# Nanobody edits at a loop-rich site on an Actinomycetota toxin

A tryptophan, next to an arginine on a loop, marked the site studied on the target, a toxin from Actinomycetota. Threonine-bearing and acidic loops and several strand residues completed the surface. The binder was a nanobody, and both chains were numbered sequentially, without an antibody scheme. All structures and binding outcomes came from computation, not experiment.

Target sequence: MRPQWGEVWWCDTVTAGRRPCVVLSRNAAISRLDKVLVVPATTTVRGLESEVELDPDHDAVPRWCVLNLDTPEVLPRSAFSERVGSLSFDRMQQVCRALAAAVDCR

Starting nanobody: QVQLQESGGGLVQAGGSLRLSCAASGNISSIDQMGWYRQAPGKEREFVAGITATGTKEADSVKGRFTISRDNAKNTVYLQMNSLKPEDTAVYYCAAFVEFQPDPYWGQGTQVTVSS

Here is the predicted structure of the unmutated complex.
Amino acid sequence: MRPQWGEVWWCDTVTAGRRPCVVLSRNAAISRLDKVLVVPATTTVRGLESEVELDPDHDAVPRWCVLNLDTPEVLPRSAFSERVGSLSFDRMQQVCRALAAAVDCR
Amino acid sequence: QVQLQESGGGLVQAGGSLRLSCAASGNISSIDQMGWYRQAPGKEREFVAGITATGTKEADSVKGRFTISRDNAKNTVYLQMNSLKPEDTAVYYCAAFVEFQPDPYWGQGTQVTVSS
Repeated sequence: MRPQWGEVWWCDTVTAGRRPCVVLSRNAAISRLDKVLVVPATTTVRGLESEVELDPDHDAVPRWCVLNLDTPEVLPRSAFSERVGSLSFDRMQQVCRALAAAVDCR
Repeated sequence: QVQLQESGGGLVQAGGSLRLSCAASGNISSIDQMGWYRQAPGKEREFVAGITATGTKEADSVKGRFTISRDNAKNTVYLQMNSLKPEDTAVYYCAAFVEFQPDPYWGQGTQVTVSS
């Protein structure tokens, strides 16, 4: 099974152990590269414009959590263990705006 | 090791109220979220409400009727359920989360039955 853009997967992260991650890489890159750009979920809330709040009522996550687009990771496919689901298109637009903020693209 | 002890469930008429309690004990310093989930017969367990150090969230289906709160001195989380409806009938589970450990801690569940 191949991860796709906007999906949520359990991943073994470099810095924070196993947690849900949202796939940021475009599908064309995933099909050609060994590594996938993701953003791991975190429980730490800092109130930054680079943050996107997720909740299990609306999102494919196991608990209330936050994506911090200041801390993306690049993971090999071997780090992906279980697909949780996909974020909505509207949610992924919020993610994209938060990433633009994180990298100062205005 | 975290232990969760739930109380407050029961039978109530539609329009009534109940207050559920969940007392946490054991190695509780690492808990960063507690919440309530429910499971009706034949349905998947669903989120009802959550609480962290910085905020609360209630599911859309219960917003305005249910309120989650916490007494830190007692390590106890509450779910105040008002204006109860028959569709609120379910087993209510308390949950405690330590980051993204794959298995959160769960209480034994408490039955809430709302008759019309």

Each mutant was compared with its parent, the best design so far, and its edits were discarded unless it took the parent's place.

## p.Gly50Arg and p.Phe100Tyr

The outcome of p.Gly50Arg with p.Phe100Tyr was a large predicted loss of binding. Binder Gly50, in CDR2, had grazed target Trp64, while Phe100, in CDR3, had packed broadly against target residues including Trp10, Arg19 and Arg63. No reliable pose emerged, so either the arginine's bulk or the added hydroxyl could have been responsible.

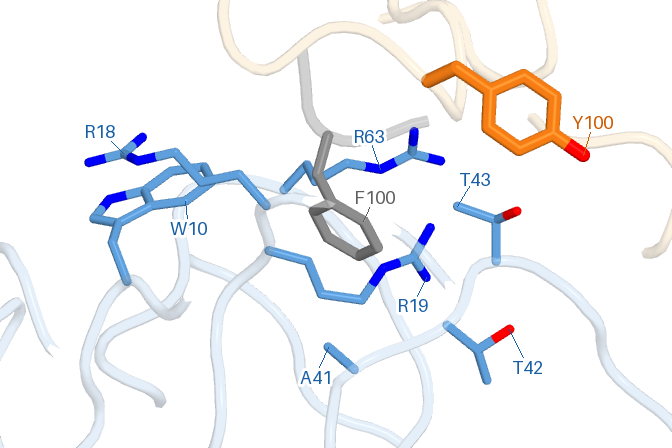
p.Phe100Tyr is overlaid on the parent's pose near target Trp10, Arg19 and Arg63, with the old side chain gray, the new orange and target residues blue. Each close-up shows one of several predicted models, with close polar atoms joined by dashes; the text follows the consensus of the predictions, so the two can differ.

## p.Gln33Asp and p.Phe97Met

With p.Gln33Asp and p.Phe97Met, the binder was predicted to rank far below the parent. Its CDR1 Gln33 had hydrogen-bonded to target Arg63 and the Trp64 backbone, and its CDR3 Phe97 had rested on Arg63. The shorter aspartate lacks glutamine's hydrogen-bond donor and methionine lacks a ring, but the docking was too uncertain to interpret.

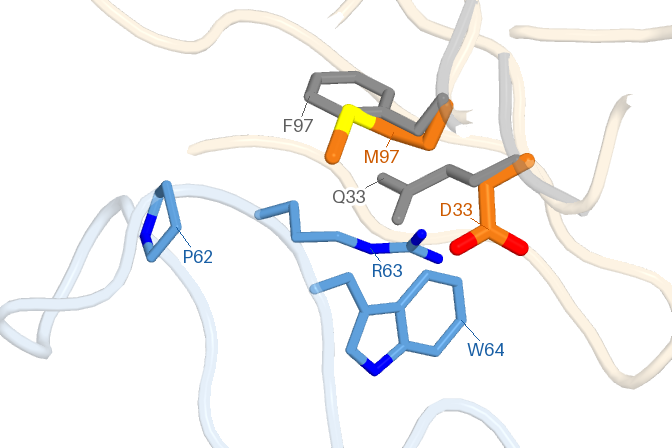
p.Gln33Asp and p.Phe97Met are overlaid on the parent's pose beside target Pro62, Arg63 and Trp64.

## p.Lys57Tyr

Where p.Lys57Tyr was made, predicted affinity fell. Binder Lys57, in CDR2, had formed salt bridges with target Glu53 and Asp55 and packed on Trp64. The mutant could not be placed confidently, perhaps because this parent depended on that charge pairing.

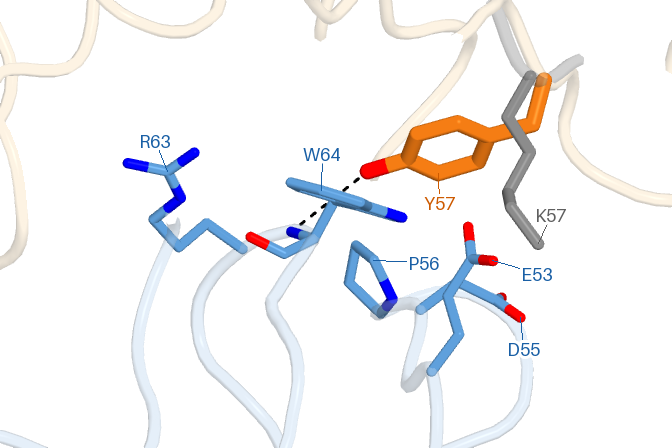
p.Lys57Tyr is shown with target Glu53, Asp55 and Trp64.

## p.Phe97His and p.Phe100Gly

Once p.Phe97His and p.Phe100Gly were introduced, the binder was predicted to bind more tightly, and this mutant became the parent. His97 still packed on target Arg63, while Gly100 traded the phenylalanine's broad packing for a backbone hydrogen bond to target Arg18. Binder Thr52 and Thr54 reached target Thr43, although binder Gln33 and Glu99 lost their hydrogen bonds to Arg63. The nanobody may have reseated, but neither edit could be credited alone.

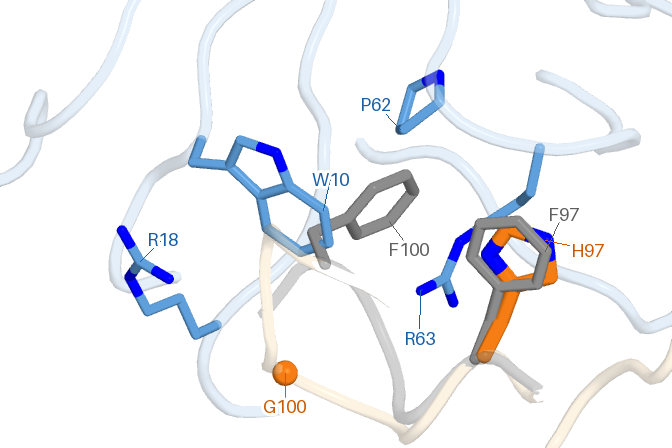
p.Phe97His and p.Phe100Gly are shown near target Trp10, Arg18 and Arg63, with the old binder overlaid on the new pose.

## p.Gln33Glu and p.Gln101Val

The pair p.Gln33Glu and p.Gln101Val greatly worsened predicted binding and left no credible pose. Binder Gln33 had bonded to the backbone of target Trp64, and CDR3 Gln101 had bonded through its own backbone to target Arg63. Glutamate replaces an amide with a negative charge, and branched valine restricts the backbone; either might have interfered.

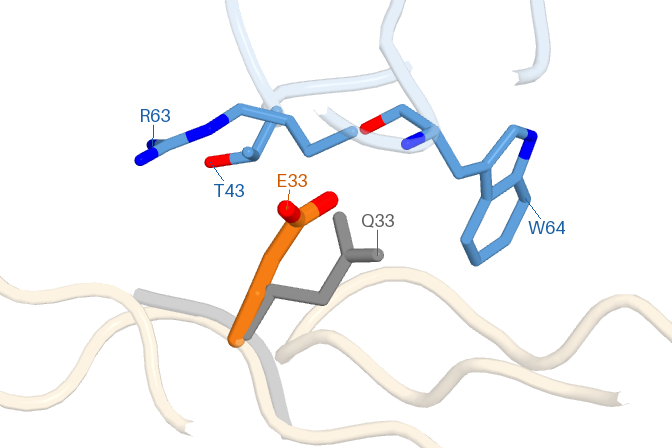
p.Gln33Glu is overlaid on the parent's pose near target Thr43, Arg63 and Trp64.

## p.Thr56Leu and p.Gly100Gln

Predicted binding after p.Thr56Leu and p.Gly100Gln was far worse than the parent's. Binder Thr56, in CDR2, had only brushed target Trp64, whereas Gly100 had bonded to target Arg18. Glutamine may have constrained CDR3, but the unresolved complex left this untested.

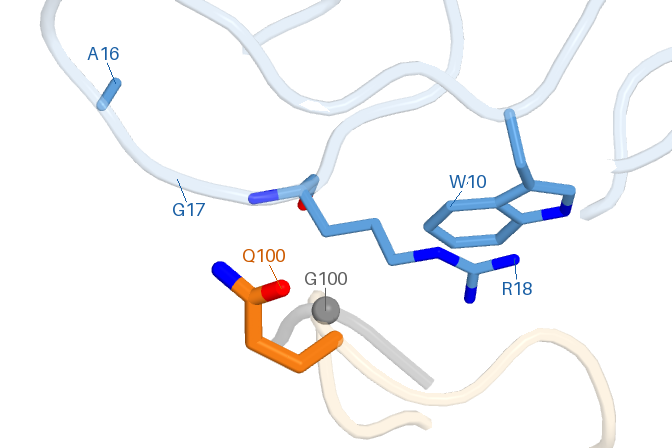
p.Gly100Gln is overlaid on the parent's pose near target Trp10, Gly17 and Arg18.

## p.Gly100Lys

The outcome of p.Gly100Lys was a predicted loss of binding. The backbone bond to target Arg18 gave way to glancing contacts with target Thr15, Ala16 and Arg19. Binder Asp32 lost its salt bridge to target Arg63, and new contacts elsewhere apparently did not compensate. A long, positive side chain probably suited this arginine-rich patch poorly.

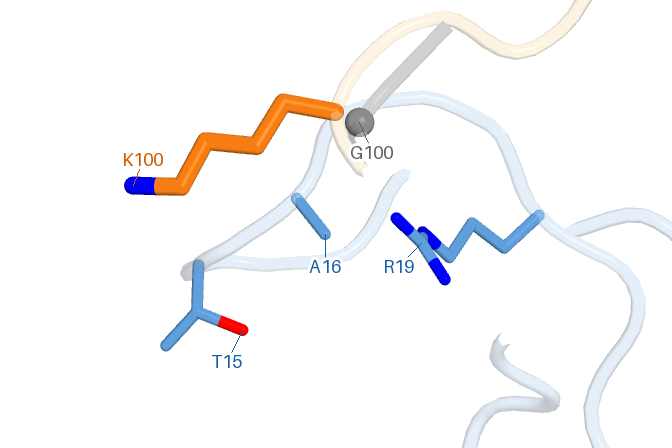
p.Gly100Lys is shown near target Thr15, Ala16 and Arg19, with the old binder overlaid on the new pose.

## p.Gln33Trp and p.Pro102Arg

With p.Gln33Trp and p.Pro102Arg, the binder was expected to rank far below the parent, and its position became uncertain. Gln33 had lain against target Trp64, and CDR3 Pro102 against target Trp10 and Arg18. Crowding by the new tryptophan and repulsion between arginines were both plausible causes.

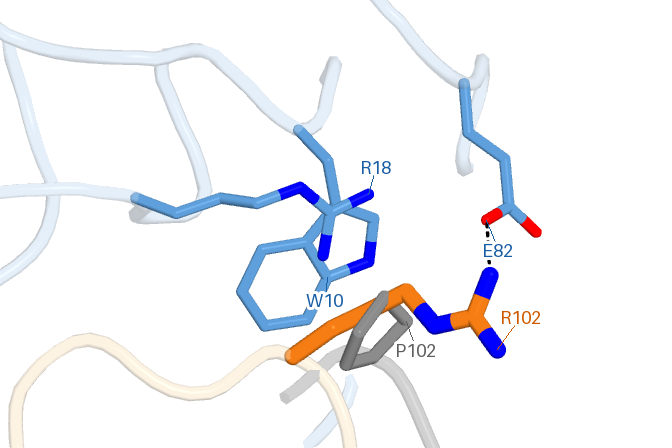
p.Pro102Arg is shown with target Trp10, Arg18 and Glu82.

## p.Asp32Trp and p.Thr54Tyr

Where p.Asp32Trp and p.Thr54Tyr were made, computed affinity dropped steeply. Binder Asp32, in CDR1, had paired with target Arg63, and Thr54, in CDR2, had bonded to the target's Thr43 backbone. Large rings replaced small polar groups, and no dependable complex remained to separate their effects.

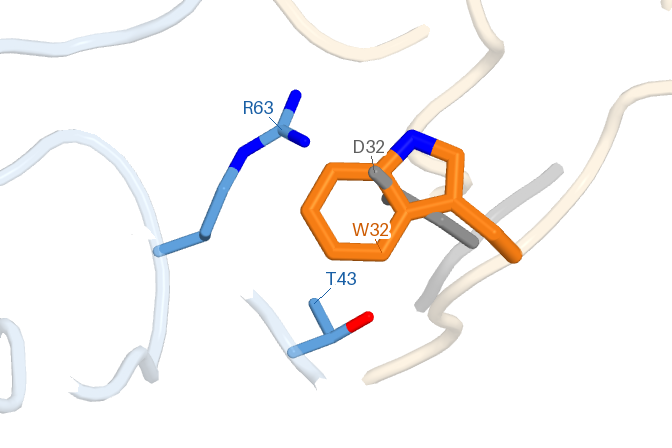
p.Asp32Trp is overlaid on the parent's pose beside target Thr43 and Arg63.

## p.Thr52Ser and p.Thr56Lys

Once p.Thr52Ser and p.Thr56Lys were introduced into CDR2, the binder was predicted to bind more tightly, and both were carried forward. Thr52 had packed on target Thr43 and Trp64; Ser52 kept the Trp64 contact and hydrogen-bonded to the Thr43 backbone. Lys56, like the threonine before it, hardly met Trp64. Binder Phe47 gained packing on Trp64, binder Asp60 no longer lay close to the like-charged target Asp57, and binder Lys57 lost its salt bridge to target Asp55. Removing a methyl group may have freed the hydroxyl to bond, though the serine was never tested alone.

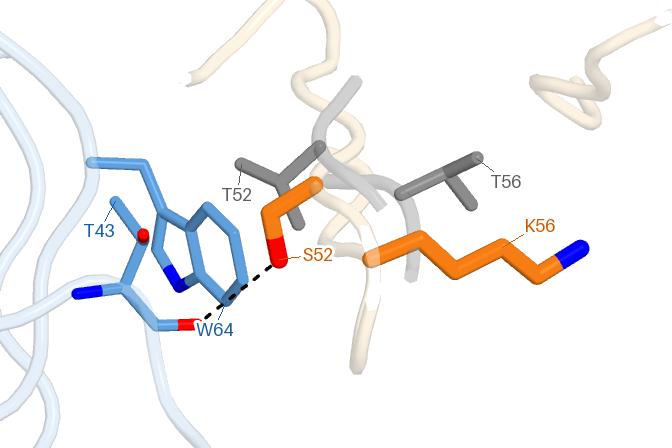
p.Thr52Ser and p.Thr56Lys are shown with target Thr43 and Trp64.

## p.Gly100Tyr

The edit p.Gly100Tyr worsened predicted binding. The ring packed on target Gly17 and Arg18, but the backbone hydrogen bond to Arg18 disappeared, as it had with lysine. That bond seemed to be worth more than the added surface.

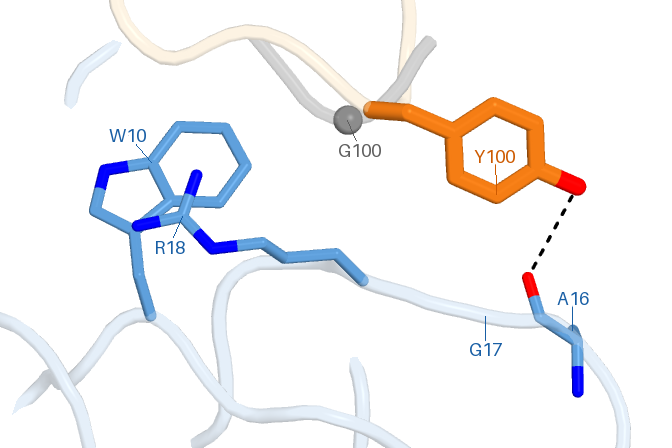
p.Gly100Tyr is shown with target Trp10, Gly17 and Arg18.

## p.Gln33Trp and p.Gln101Val

Modelled binding after p.Gln33Trp and p.Gln101Val was much worse than the parent's, with no convincing pose. Binder Gln101 had by then only skimmed target Trp10, while Gln33 still bonded to and packed on target Trp64. This cast suspicion on position 33 without isolating it.

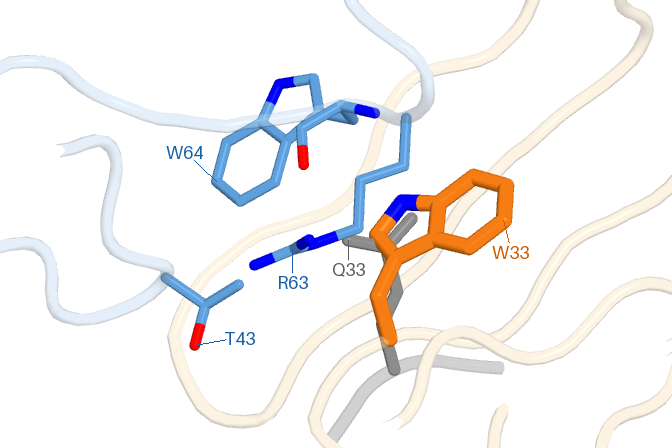
p.Gln33Trp is shown with target Thr43, Arg63 and Trp64.

## p.Thr54Phe

The outcome of p.Thr54Phe was a large predicted loss of binding. Binder Thr54 had hydrogen-bonded to the backbone of target Thr43 and Val45; phenylalanine, lacking a hydroxyl, merely brushed that loop. Binder Gly100 also lost its bond to target Arg18, suggesting that the disturbance spread.

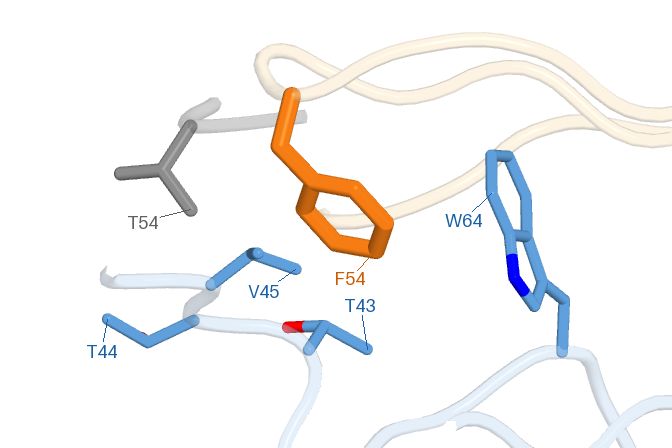
p.Thr54Phe is shown with target Thr43, Thr44 and Val45.

## p.Asp32Tyr and p.Gly100Gln

With p.Asp32Tyr and p.Gly100Gln, the binder was predicted to rank far below the parent. Tyrosine removed the charge that had paired with target Arg63, and glutamine replaced the glycine bonded to target Arg18. Either could have explained why no trustworthy arrangement was found.

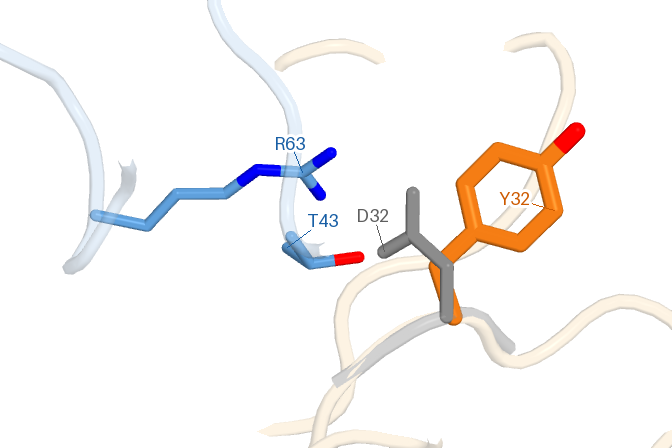
p.Asp32Tyr is overlaid on the parent's pose beside target Thr43 and Arg63.

## p.Ser52Phe and p.Gln101Leu

Where p.Ser52Phe and p.Gln101Leu were made, predicted affinity fell sharply and docking became unreliable. Binder Ser52 had contacted target Thr43 and Trp64, while Gln101 had scarcely reached target Trp10. Exchanging a bonded hydroxyl for a bulky ring was the likelier cause, although leucine could have contributed.

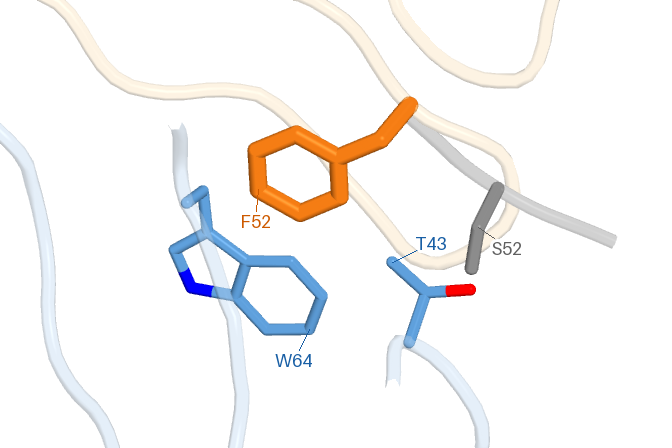
p.Ser52Phe is shown with target Thr43 and Trp64.

## p.Lys57Tyr

Once p.Lys57Tyr was introduced into this later parent, the binder was predicted to bind more tightly, and the edit was retained. Lys57 had been left packing only on target Trp64. Tyr57 packed on target Glu53, Asp55 and Trp64 and hydrogen-bonded to Asp55, while binder Gln101 regained its backbone bond to target Arg63. The reversal of the earlier result probably arose because the lysine no longer had salt bridges to lose.

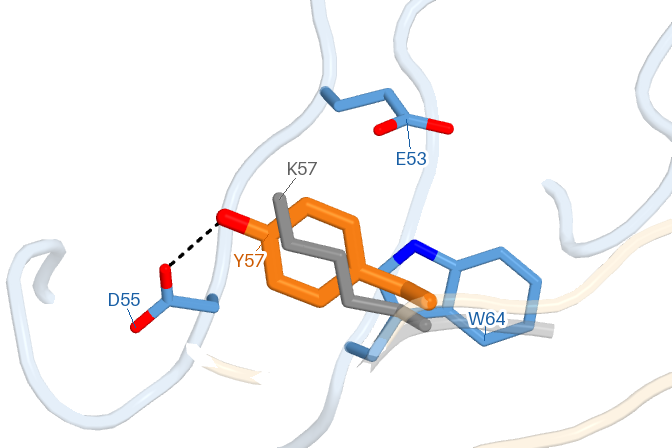
p.Lys57Tyr is shown with target Glu53, Asp55 and Trp64.

## p.Thr54Phe and p.Gly100Glu

The pair p.Thr54Phe and p.Gly100Glu greatly worsened computed binding, and the complex was poorly defined. The original residues had bonded to the target's Val45 backbone and Arg18, respectively. Glutamate might have complemented the arginine, but any benefit was hidden beside a phenylalanine that had already proved costly alone.

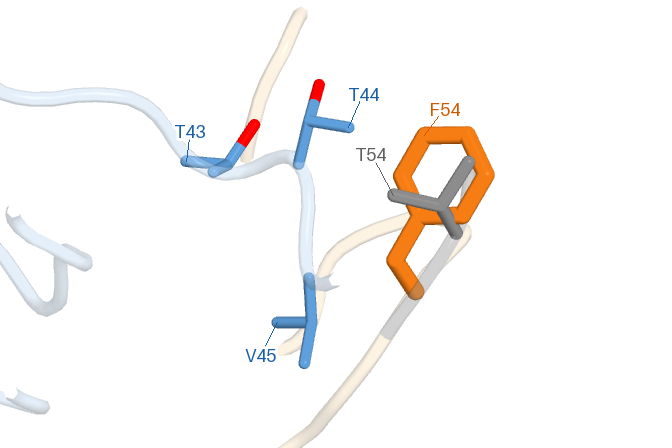
p.Thr54Phe is shown with target Thr43, Thr44 and Val45.

## p.Ile51Phe

Predicted binding after p.Ile51Phe was far worse than the parent's, with no secure placement. Binder Ile51, in CDR2, had made only marginal contact with target Trp64, so contacts did not explain the loss. The larger ring may have distorted the nanobody's own packing.

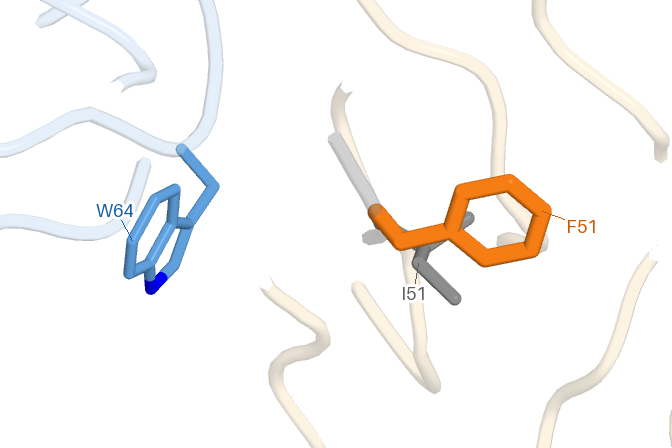
p.Ile51Phe is shown with target Trp64.

## What the predictions favored

The best design carried p.Thr52Ser, p.Thr56Lys, p.Lys57Tyr, p.Phe97His and p.Phe100Gly. It was predicted to bind far better than the starting nanobody, with moderate confidence in its interface.

Final nanobody: QVQLQESGGGLVQAGGSLRLSCAASGNISSIDQMGWYRQAPGKEREFVAGISATGKYEADSVKGRFTISRDNAKNTVYLQMNSLKPEDTAVYYCAAHVEGQPDPYWGQGTQVTVSS

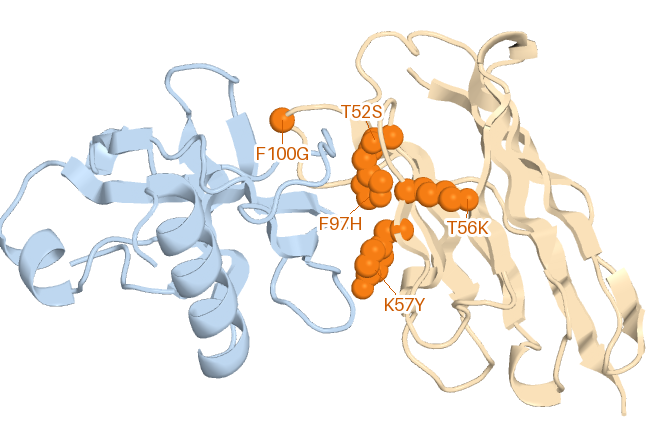
The final complex is shown with the target pale blue, the binder pale orange and side chains that differ from the start as orange spheres.

The modelled interface centred on target Arg63 and Trp64. Arg63 met the charge of binder Asp32, the ring of His97 and the CDR3 backbone, while Trp64 was covered by binder Gln33, Phe47, Ser52 and Tyr57. The predictions favored small hydroxyl side chains at binder positions 52 and 54, facing the target backbone at Thr43 and Val45. They preferred glycine to lysine or tyrosine at position 100, near target Arg18, with binder Pro102 resting on target Trp10. At position 57, tyrosine was favored only in the parent whose lysine lacked salt bridges.

The clearest edits to avoid were phenylalanine at binder positions 51 and 54. Rings at 32 and 52, and replacements of Gln33, Gln101 or Pro102, also accompanied large predicted losses, though only in double mutants. Overall, the predictions favored compact polar groups against the target's backbone, with added aromatic bulk reserved for the patch around its Asp55 and Trp64.